The binder covers a largely hydrophobic surface on a DUF1659 domain-containing protein from Clostridium, where a helix lies beside β-strands and an adjoining loop. The binder is a 120-residue nanobody, and numbering runs sequentially along each chain rather than following an antibody scheme. All structures and effects on binding are computed, and none has been tested experimentally.

Target sequence: MAVTSNINKRQLSLNYATLNSKGKQINKSINFKNIDTAASLDNIYYIGNEISKLLSVTISNIATVDNSTITA

Starting nanobody sequence: QVQLVESGGGMVQPGGSLRLSCAASGFTSSSDAMSWVRRAPGKGPEWVSVILFGLGAISYADSVEGRFTISRDNAKNTLYLQMNSLKPEDTALYYCARLQFLGRGSPKYWGQGTQVTVSS

Computed backbone of the complex, before any changes:
Amino acid sequence: MAVTSNINKRQLSLNYATLNSKGKQINKSINFKNIDTAASLDNIYYIGNEISKLLSVTISNIATVDNSTITA
Amino acid sequence: QVQLVESGGGMVQPGGSLRLSCAASGFTSSSDAMSWVRRAPGKGPEWVSVILFGLGAISYADSVEGRFTISRDNAKNTLYLQMNSLKPEDTALYYCARLQFLGRGSPKYWGQGTQVTVSS
């Protein structure tokens, strides 16, 4: 029986840079927990890019953070 | 023809609560994102909360997490922001914003804002 891996939880992270109260650049993330694991990466990427327009932030990168279950 | 109208602002003492409403009209049905954004006196815009209807996900800014709750009416025409444990630094003009996902281009819409003032 082959060992398999299944994503059981997915978070979308929109990473951007901003300035703190002292004017120093800091990195921040907008995180969306519990993204439907059946959603395609193409759709997730499209939505991620479009959200940056809503929030008026310049996104450095779009990432997923996945938890996987390993089974036999 | 599309319209977003915020309401529910007002003056409240620290520790108090308010619920903001954003009534939406004229939008076609699709996968959407909506957000509450605020602008405090002398500051630029700060996003407060975002909800992704198509993906069922919500995000809050660190400054409000645990105190504010975003939600939508079952009729899907009204977005709410429940604000608890209000602080003077929450004083701002609060805007509702909507990004409609059309598959090609995603038009963004804003309301005129509702004022929230937290002071003794």

In the starting model, the binder's CDR2 loop lies across target Phe32, Ile35, Ile47 and Ile51. CDR3 follows the target helix along Tyr46, Glu50 and Leu54, while framework Trp47 rests on target Ile30 and Leu55.

## Mutant 1: L52I/L55F/A57L

The predicted verdict on L52I/L55F/A57L is a loss against the starting design. Before the swaps, binder Leu52 contacts target Phe32 and Ile51, binder Leu55 contacts Ile35 and Ile47, and binder Ala57 sits on Phe32. The mutant cannot be placed reliably on the target. All the new side chains are hydrophobic, which suggests a problem of shape or bulk.

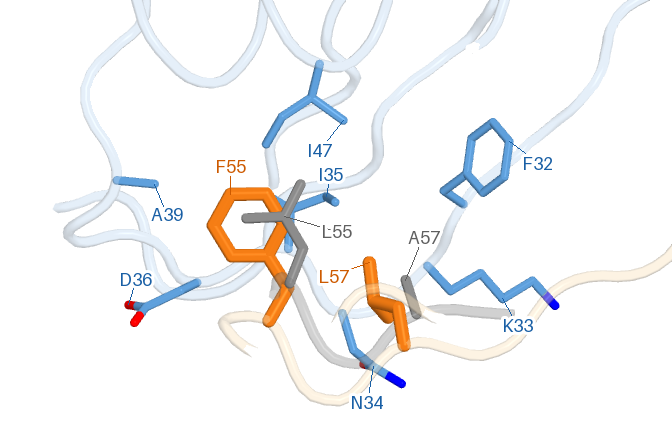
L55F and A57L near target Phe32, Ile35 and Ile47, with old side chains in gray, new ones in orange and target residues in blue. Only one of the repeated predictions is pictured each time, with dashes for its possible hydrogen bonds; the discussion ignores those that don't recur across predictions.

## Mutant 2: L52V/L55Y/A57L

For L52V/L55Y/A57L, modeled binding falls relative to the starting design, and no dependable pose emerges. Valine shortens the side chain facing target Phe32 and Ile51, while tyrosine brings a large ring and a hydroxyl toward Ile35 and Ile47. Either could disturb the packing, as could the larger binder Leu57.

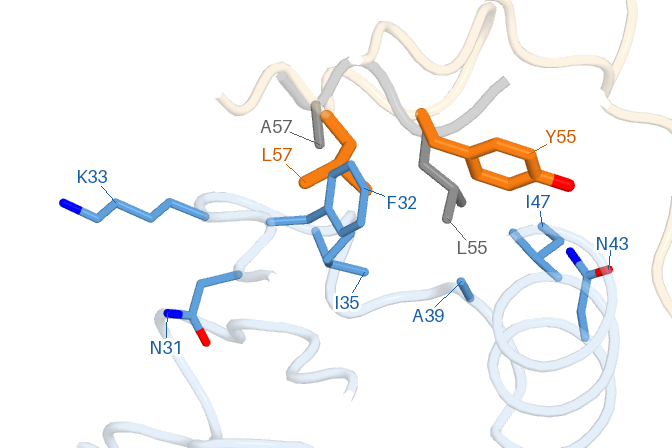
L55Y and A57L near target Phe32, Ile35 and Ile47, with the mutant laid onto the earlier design's pose.

## Mutant 3: L55Y/A57L/K108S

In a word, the prediction for L55Y/A57L/K108S is worse. Binder Lys108 originally lies against target Leu54 and hydrogen-bonds to the backbone of Lys53. The mutant's placement is uncertain, so keeping binder Leu52 is not enough to preserve the interface under these swaps.

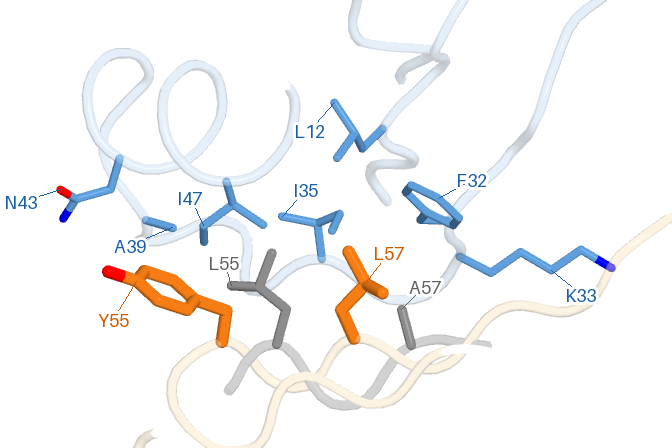
L55Y and A57L beside target Phe32, Ile35, Asn43 and Ile47.

## Mutant 4: S59L/L99F

Carrying S59L/L99F, the nanobody is predicted to bind worse than the starting design. Binder Ser59 touches target Phe32 and hydrogen-bonds to the backbone of Asn31, a bond that a leucine side chain cannot make. Binder Leu99 fits against target Glu50 and Leu54, where phenylalanine may be too large. Without a credible pose, both explanations remain inferences.

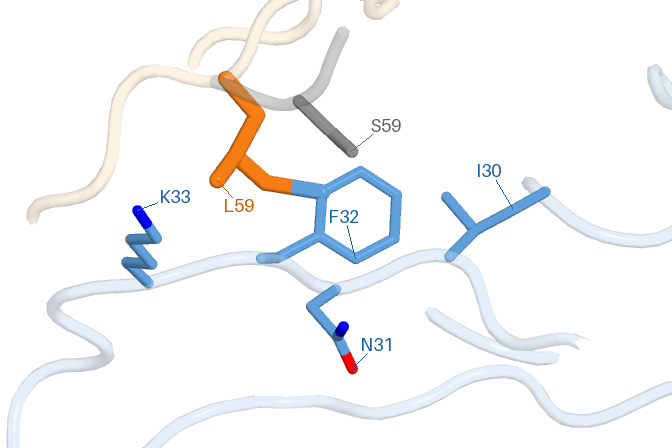
S59L beside target Ile30, Asn31, Phe32 and Lys33.

## Mutant 5: A97M/L102H

A97M/L102H lowers the predicted affinity. Binder Ala97 only grazes target Leu54, and binder Leu102 only grazes Tyr46, yet the mutant has no well-defined binding position. Such marginal contacts do not explain the loss.

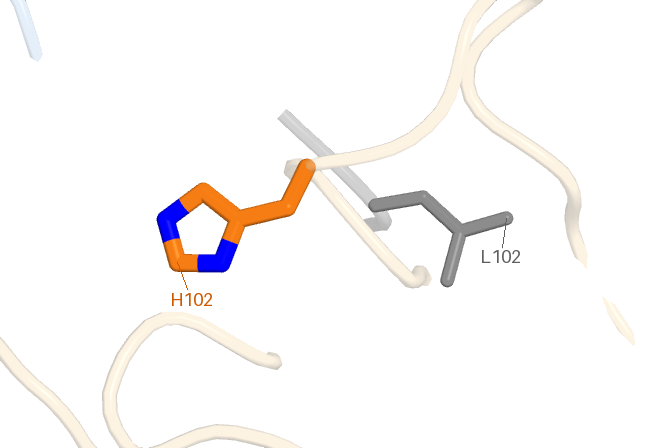
L102H, with no target residue close enough to be drawn.

## Mutant 6: S35G/G105D

One would expect S35G/G105D to bind about as tightly as the starting design, which remains the best design so far. Binder Gly35 gives up the serine's contact with target Leu54. Binder Asp105 brushes target Tyr46, where glycine brushed both Tyr46 and Glu50. The serine's contact appears dispensable, unless the swaps offset each other.

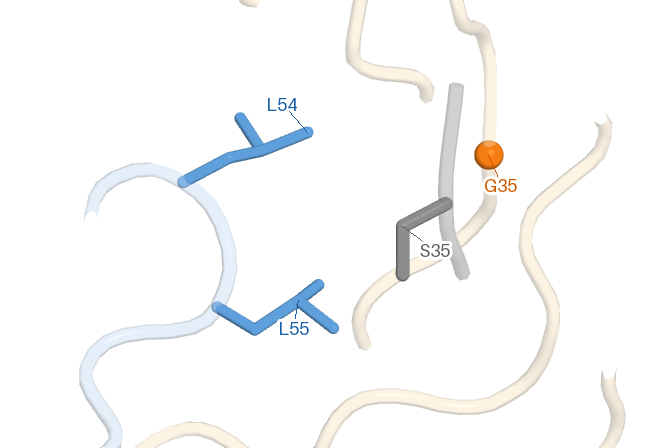
S35G beside target Leu54 and Leu55.

## Mutant 7: L52I/A57L/K108S

The computed verdict on L52I/A57L/K108S is a loss. The swaps alter binder Leu52 and Ala57, both on target Phe32, and remove the lysine that reaches target Lys53 and Leu54. No reliable complex results. Crowding around Phe32 is plausible, since A57L also occurs in mutants 1 to 3, but it always has other swaps alongside it.

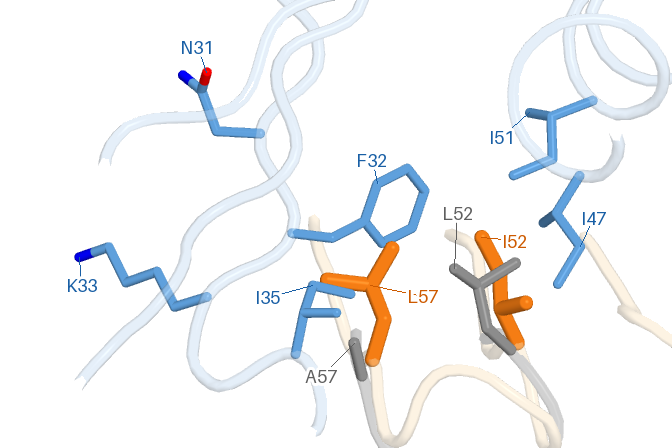
A57L and L52I near target Phe32, Ile35 and Ile51, with the mutant laid onto the earlier design's pose.

## Mutant 8: L52F/S59F

For L52F/S59F, modeled binding is weaker than that of the starting design. Both original residues contact target Phe32, and binder Ser59 also bonds to the target backbone. Aromatic rings can pack well together, but this mutant finds no convincing pose, perhaps because space is short or the serine's hydrogen bond is gone.

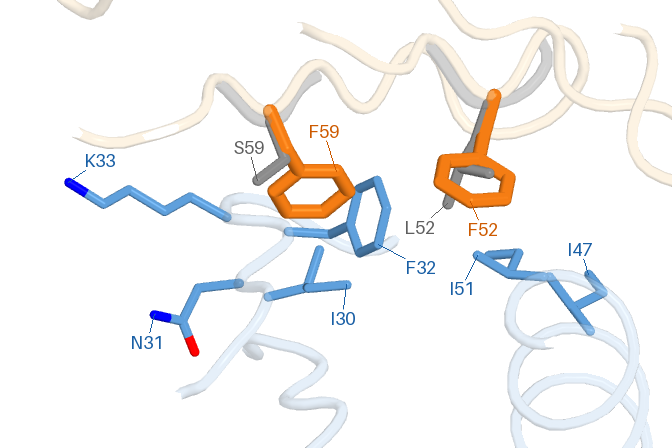
S59F and L52F near target Asn31, Phe32 and Ile51, with the mutant laid onto the earlier design's pose.

## Mutant 9: G105T/S106A

In a word, the prediction for G105T/S106A is better, and this mutant becomes the best design so far. Binder Thr105 hydrogen-bonds through its backbone to target Tyr46, which glycine only skimmed. Binder Ala106 loses the serine's bond to Tyr46 but stays against Glu50. Threonine is less flexible than glycine and may steady the loop, although neither swap is tested alone.

Elsewhere, binder Ala97 settles onto target Leu54, binder Val50 leaves target Leu55, and binder Lys108 loses its bond to the Lys53 backbone.

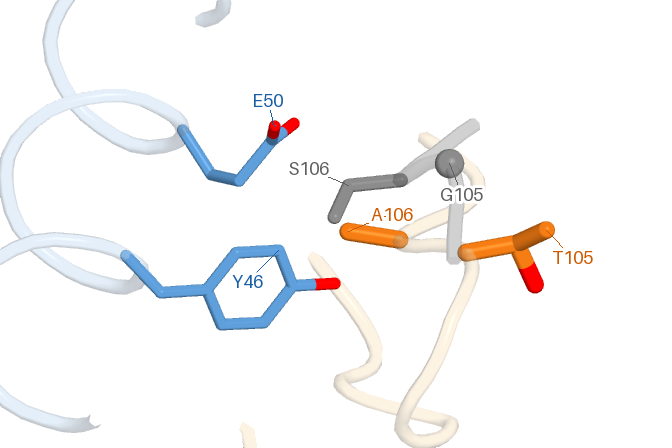
S106A and G105T beside target Tyr46 and Glu50.

## Mutant 10: L52I/L55F/T105G

Carrying L52I/L55F/T105G, the nanobody is predicted to bind far worse than the best design so far. In that design, binder Leu52 and Leu55 together cover target Phe32, Ile35, Ile47 and Ile51, and the Leu55 backbone pairs with that of target Asp36. The mutant reshapes both side chains and removes the threonine by target Tyr46. Its pose is unresolved, possibly because both loops are disturbed.

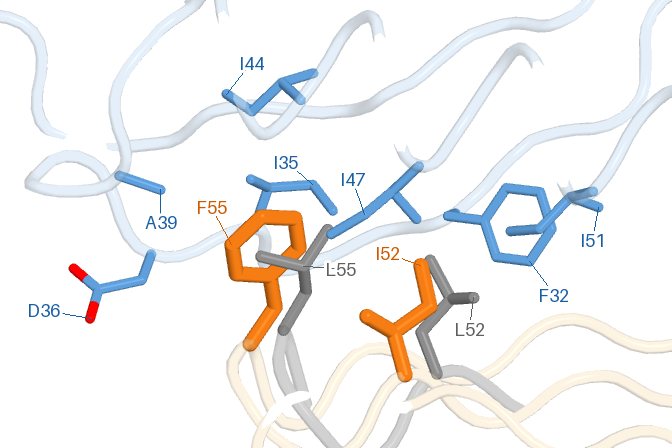
L55F and L52I among target Phe32, Ile35, Asp36, Ile47 and Ile51.

## Mutant 11: L99V/P107R/K108R

L99V/P107R/K108R raises the predicted affinity, and all three swaps are carried forward. Binder Arg108 keeps the lysine's contact with target Leu54, adds packing against Lys53 and forms a salt bridge with Glu50. The smaller binder Val99 retains target Leu54 but releases Glu50 and Ile51, while position 107 makes no lasting contact before or after.

Binder Val50 also gains target Ile51, and the backbone of binder Leu102 bonds to Tyr46. The gain could reflect the charge pairing, a better-seated CDR3, or both.

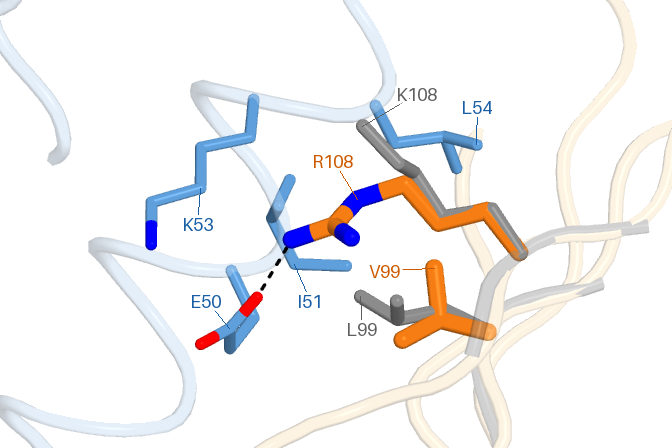
L99V and K108R beside target Glu50, Ile51, Lys53 and Leu54.

## Mutant 12: L55M/R98M

One would expect L55M/R98M to bind more weakly than the best design so far. Binder Met55 loses the leucine's packing on target Ile35 and Ile47 and its backbone bond to Asp36. Binder position 98 remains at the fringe of target Leu54. Target Tyr46 loses its bonds to the backbones of binder Leu102 and Gly103 and gains one to Ala106. Branched leucine probably suits its site better than flexible methionine, though R98M may also shift CDR3.

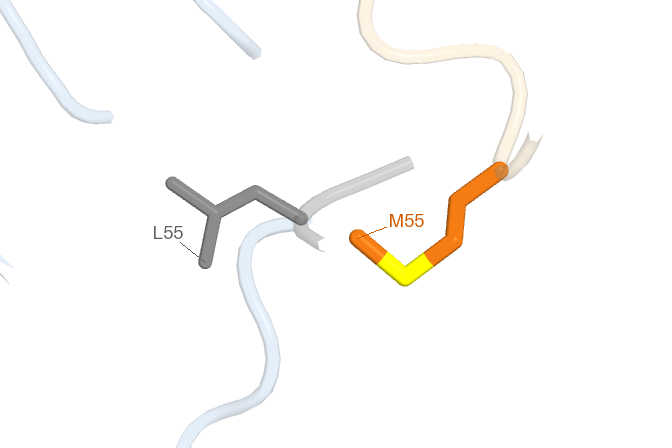
L55M, with the old binder laid onto the new pose and no target residue close enough to be drawn.

## Mutant 13: G56K/R108S

The predicted verdict on G56K/R108S is a gain, making this the best design so far. Binder Gly56 hardly reached target Asn34, whereas Lys56 lies against Asp36 and forms a salt bridge with it. Neighboring binder Leu55 adds a contact with target Ile44. Binder Ser108 gives up the bridge to target Glu50 and the packing on Lys53, and only grazes Leu54. The new CDR2 contacts may outweigh that loss, or the arginine may have contributed little.

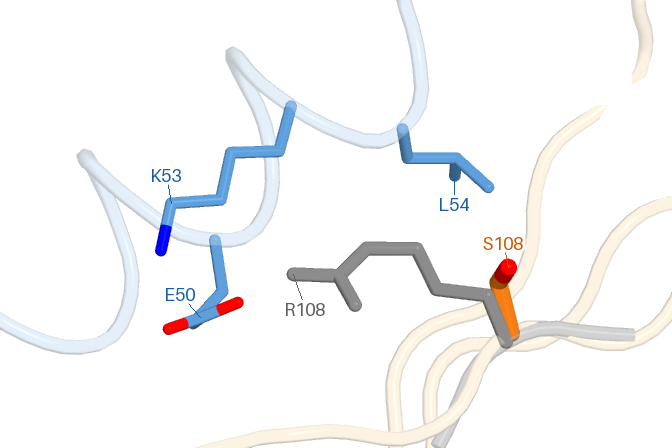
R108S beside target Glu50, Lys53 and Leu54.

## Mutant 14: L52V/L55F/A57L

For L52V/L55F/A57L, modeled binding falls far below that of the best design so far. Binder Leu52, Leu55 and Ala57 jointly cover target Phe32, Ile35, Ile44, Ile47 and Ile51. Shrinking the first and enlarging the others leaves no trustworthy pose, again suggesting that this patch selects for shape as well as hydrophobicity.

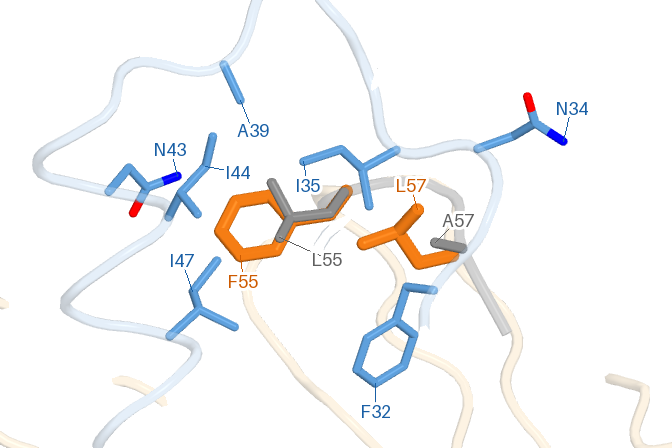
L55F and A57L near target Phe32, Ile35, Ile44 and Ile47, with the mutant laid onto the earlier design's pose.

## Mutant 15: A33M/L52F

In short, the prediction for A33M/L52F is far worse. Binder Ala33 sits at the edge of target Ile51, which binder Leu52 contacts along with Phe32 and Ile47. Both swaps add bulk near the same spot and may overfill it, but the mutant's position is too uncertain to confirm this.

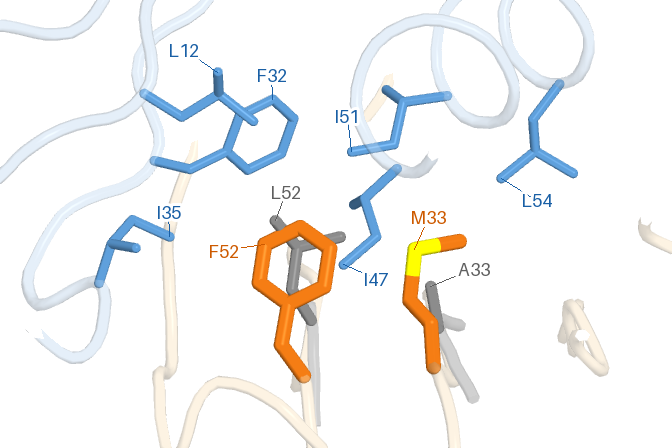
L52F and A33M among target Phe32, Ile47, Ile51 and Leu54.

## Mutant 16: L52V/K56G

Carrying L52V/K56G, the nanobody is predicted to bind far worse than the best design so far. Valine has less reach toward target Phe32, Ile47 and Ile51, and glycine cannot form the salt bridge with Asp36. No reliable pose remains, and either swap could be responsible.

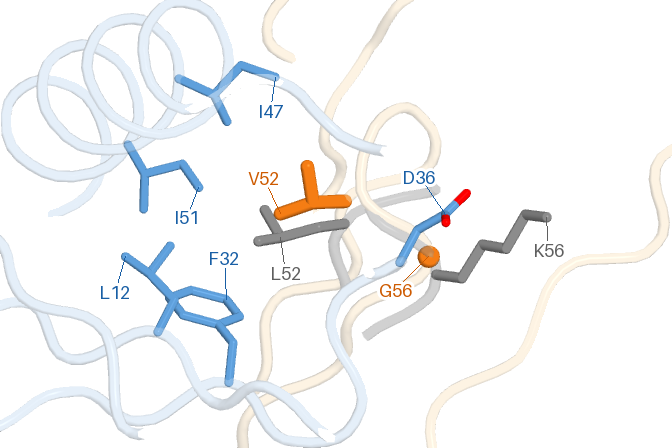
L52V and K56G near target Phe32, Asp36, Ile47 and Ile51.

## The resulting design

Mutant 13 is the best design overall and differs from the start by G56K/L99V/G105T/S106A/P107R/K108S. Its predicted binding is far better than that of the starting design, although confidence in the modeled interface is moderate.

Final nanobody sequence: QVQLVESGGGMVQPGGSLRLSCAASGFTSSSDAMSWVRRAPGKGPEWVSVILFGLKAISYADSVEGRFTISRDNAKNTLYLQMNSLKPEDTALYYCARVQFLGRTARSYWGQGTQVTVSS

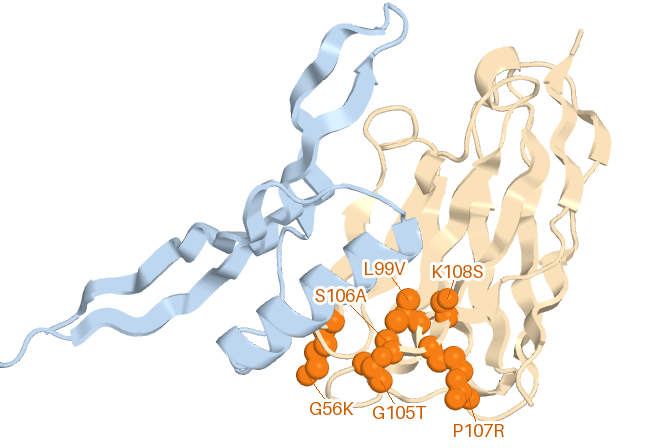
The whole final complex, with the target in pale blue, the binder in pale orange and the side chains that differ from the start as orange spheres.

## What the predictions favor

On the hydrophobic patch formed by target Phe32, Ile35, Ile44, Ile47 and Ile51, the predictions favor closely fitted aliphatic side chains: binder Val50, Leu52, Leu55 and a small Ala57. Polar partners line its edge, where binder Lys56 pairs with target Asp36, binder Glu65 with Lys33, and binder Ser59 with the Asn31 backbone. Framework Trp47 covers target Ile30 and Leu55 and hydrogen-bonds to Tyr16.

Along the helix, the favored CDR3 offers target Tyr46 the backbones of Leu102, Gly103 and Thr105. The aromatic binder Phe101 lies over target Tyr46, Ile47 and Glu50, and a small Ala106 also meets Glu50. Binder Ala97, Val99 and Trp110 provide nonpolar cover for target Leu54. A positive charge at binder position 108 appears optional, at least with Lys56 present.

The main thing to avoid is reshaping the CDR2 core. Every mutant that alters binder Leu52, Leu55, Ala57 or Ser59 is predicted to bind worse, whether the replacement is aromatic or conservative. Because the swaps always come in groups, this evidence applies more firmly to the cluster than to any single position.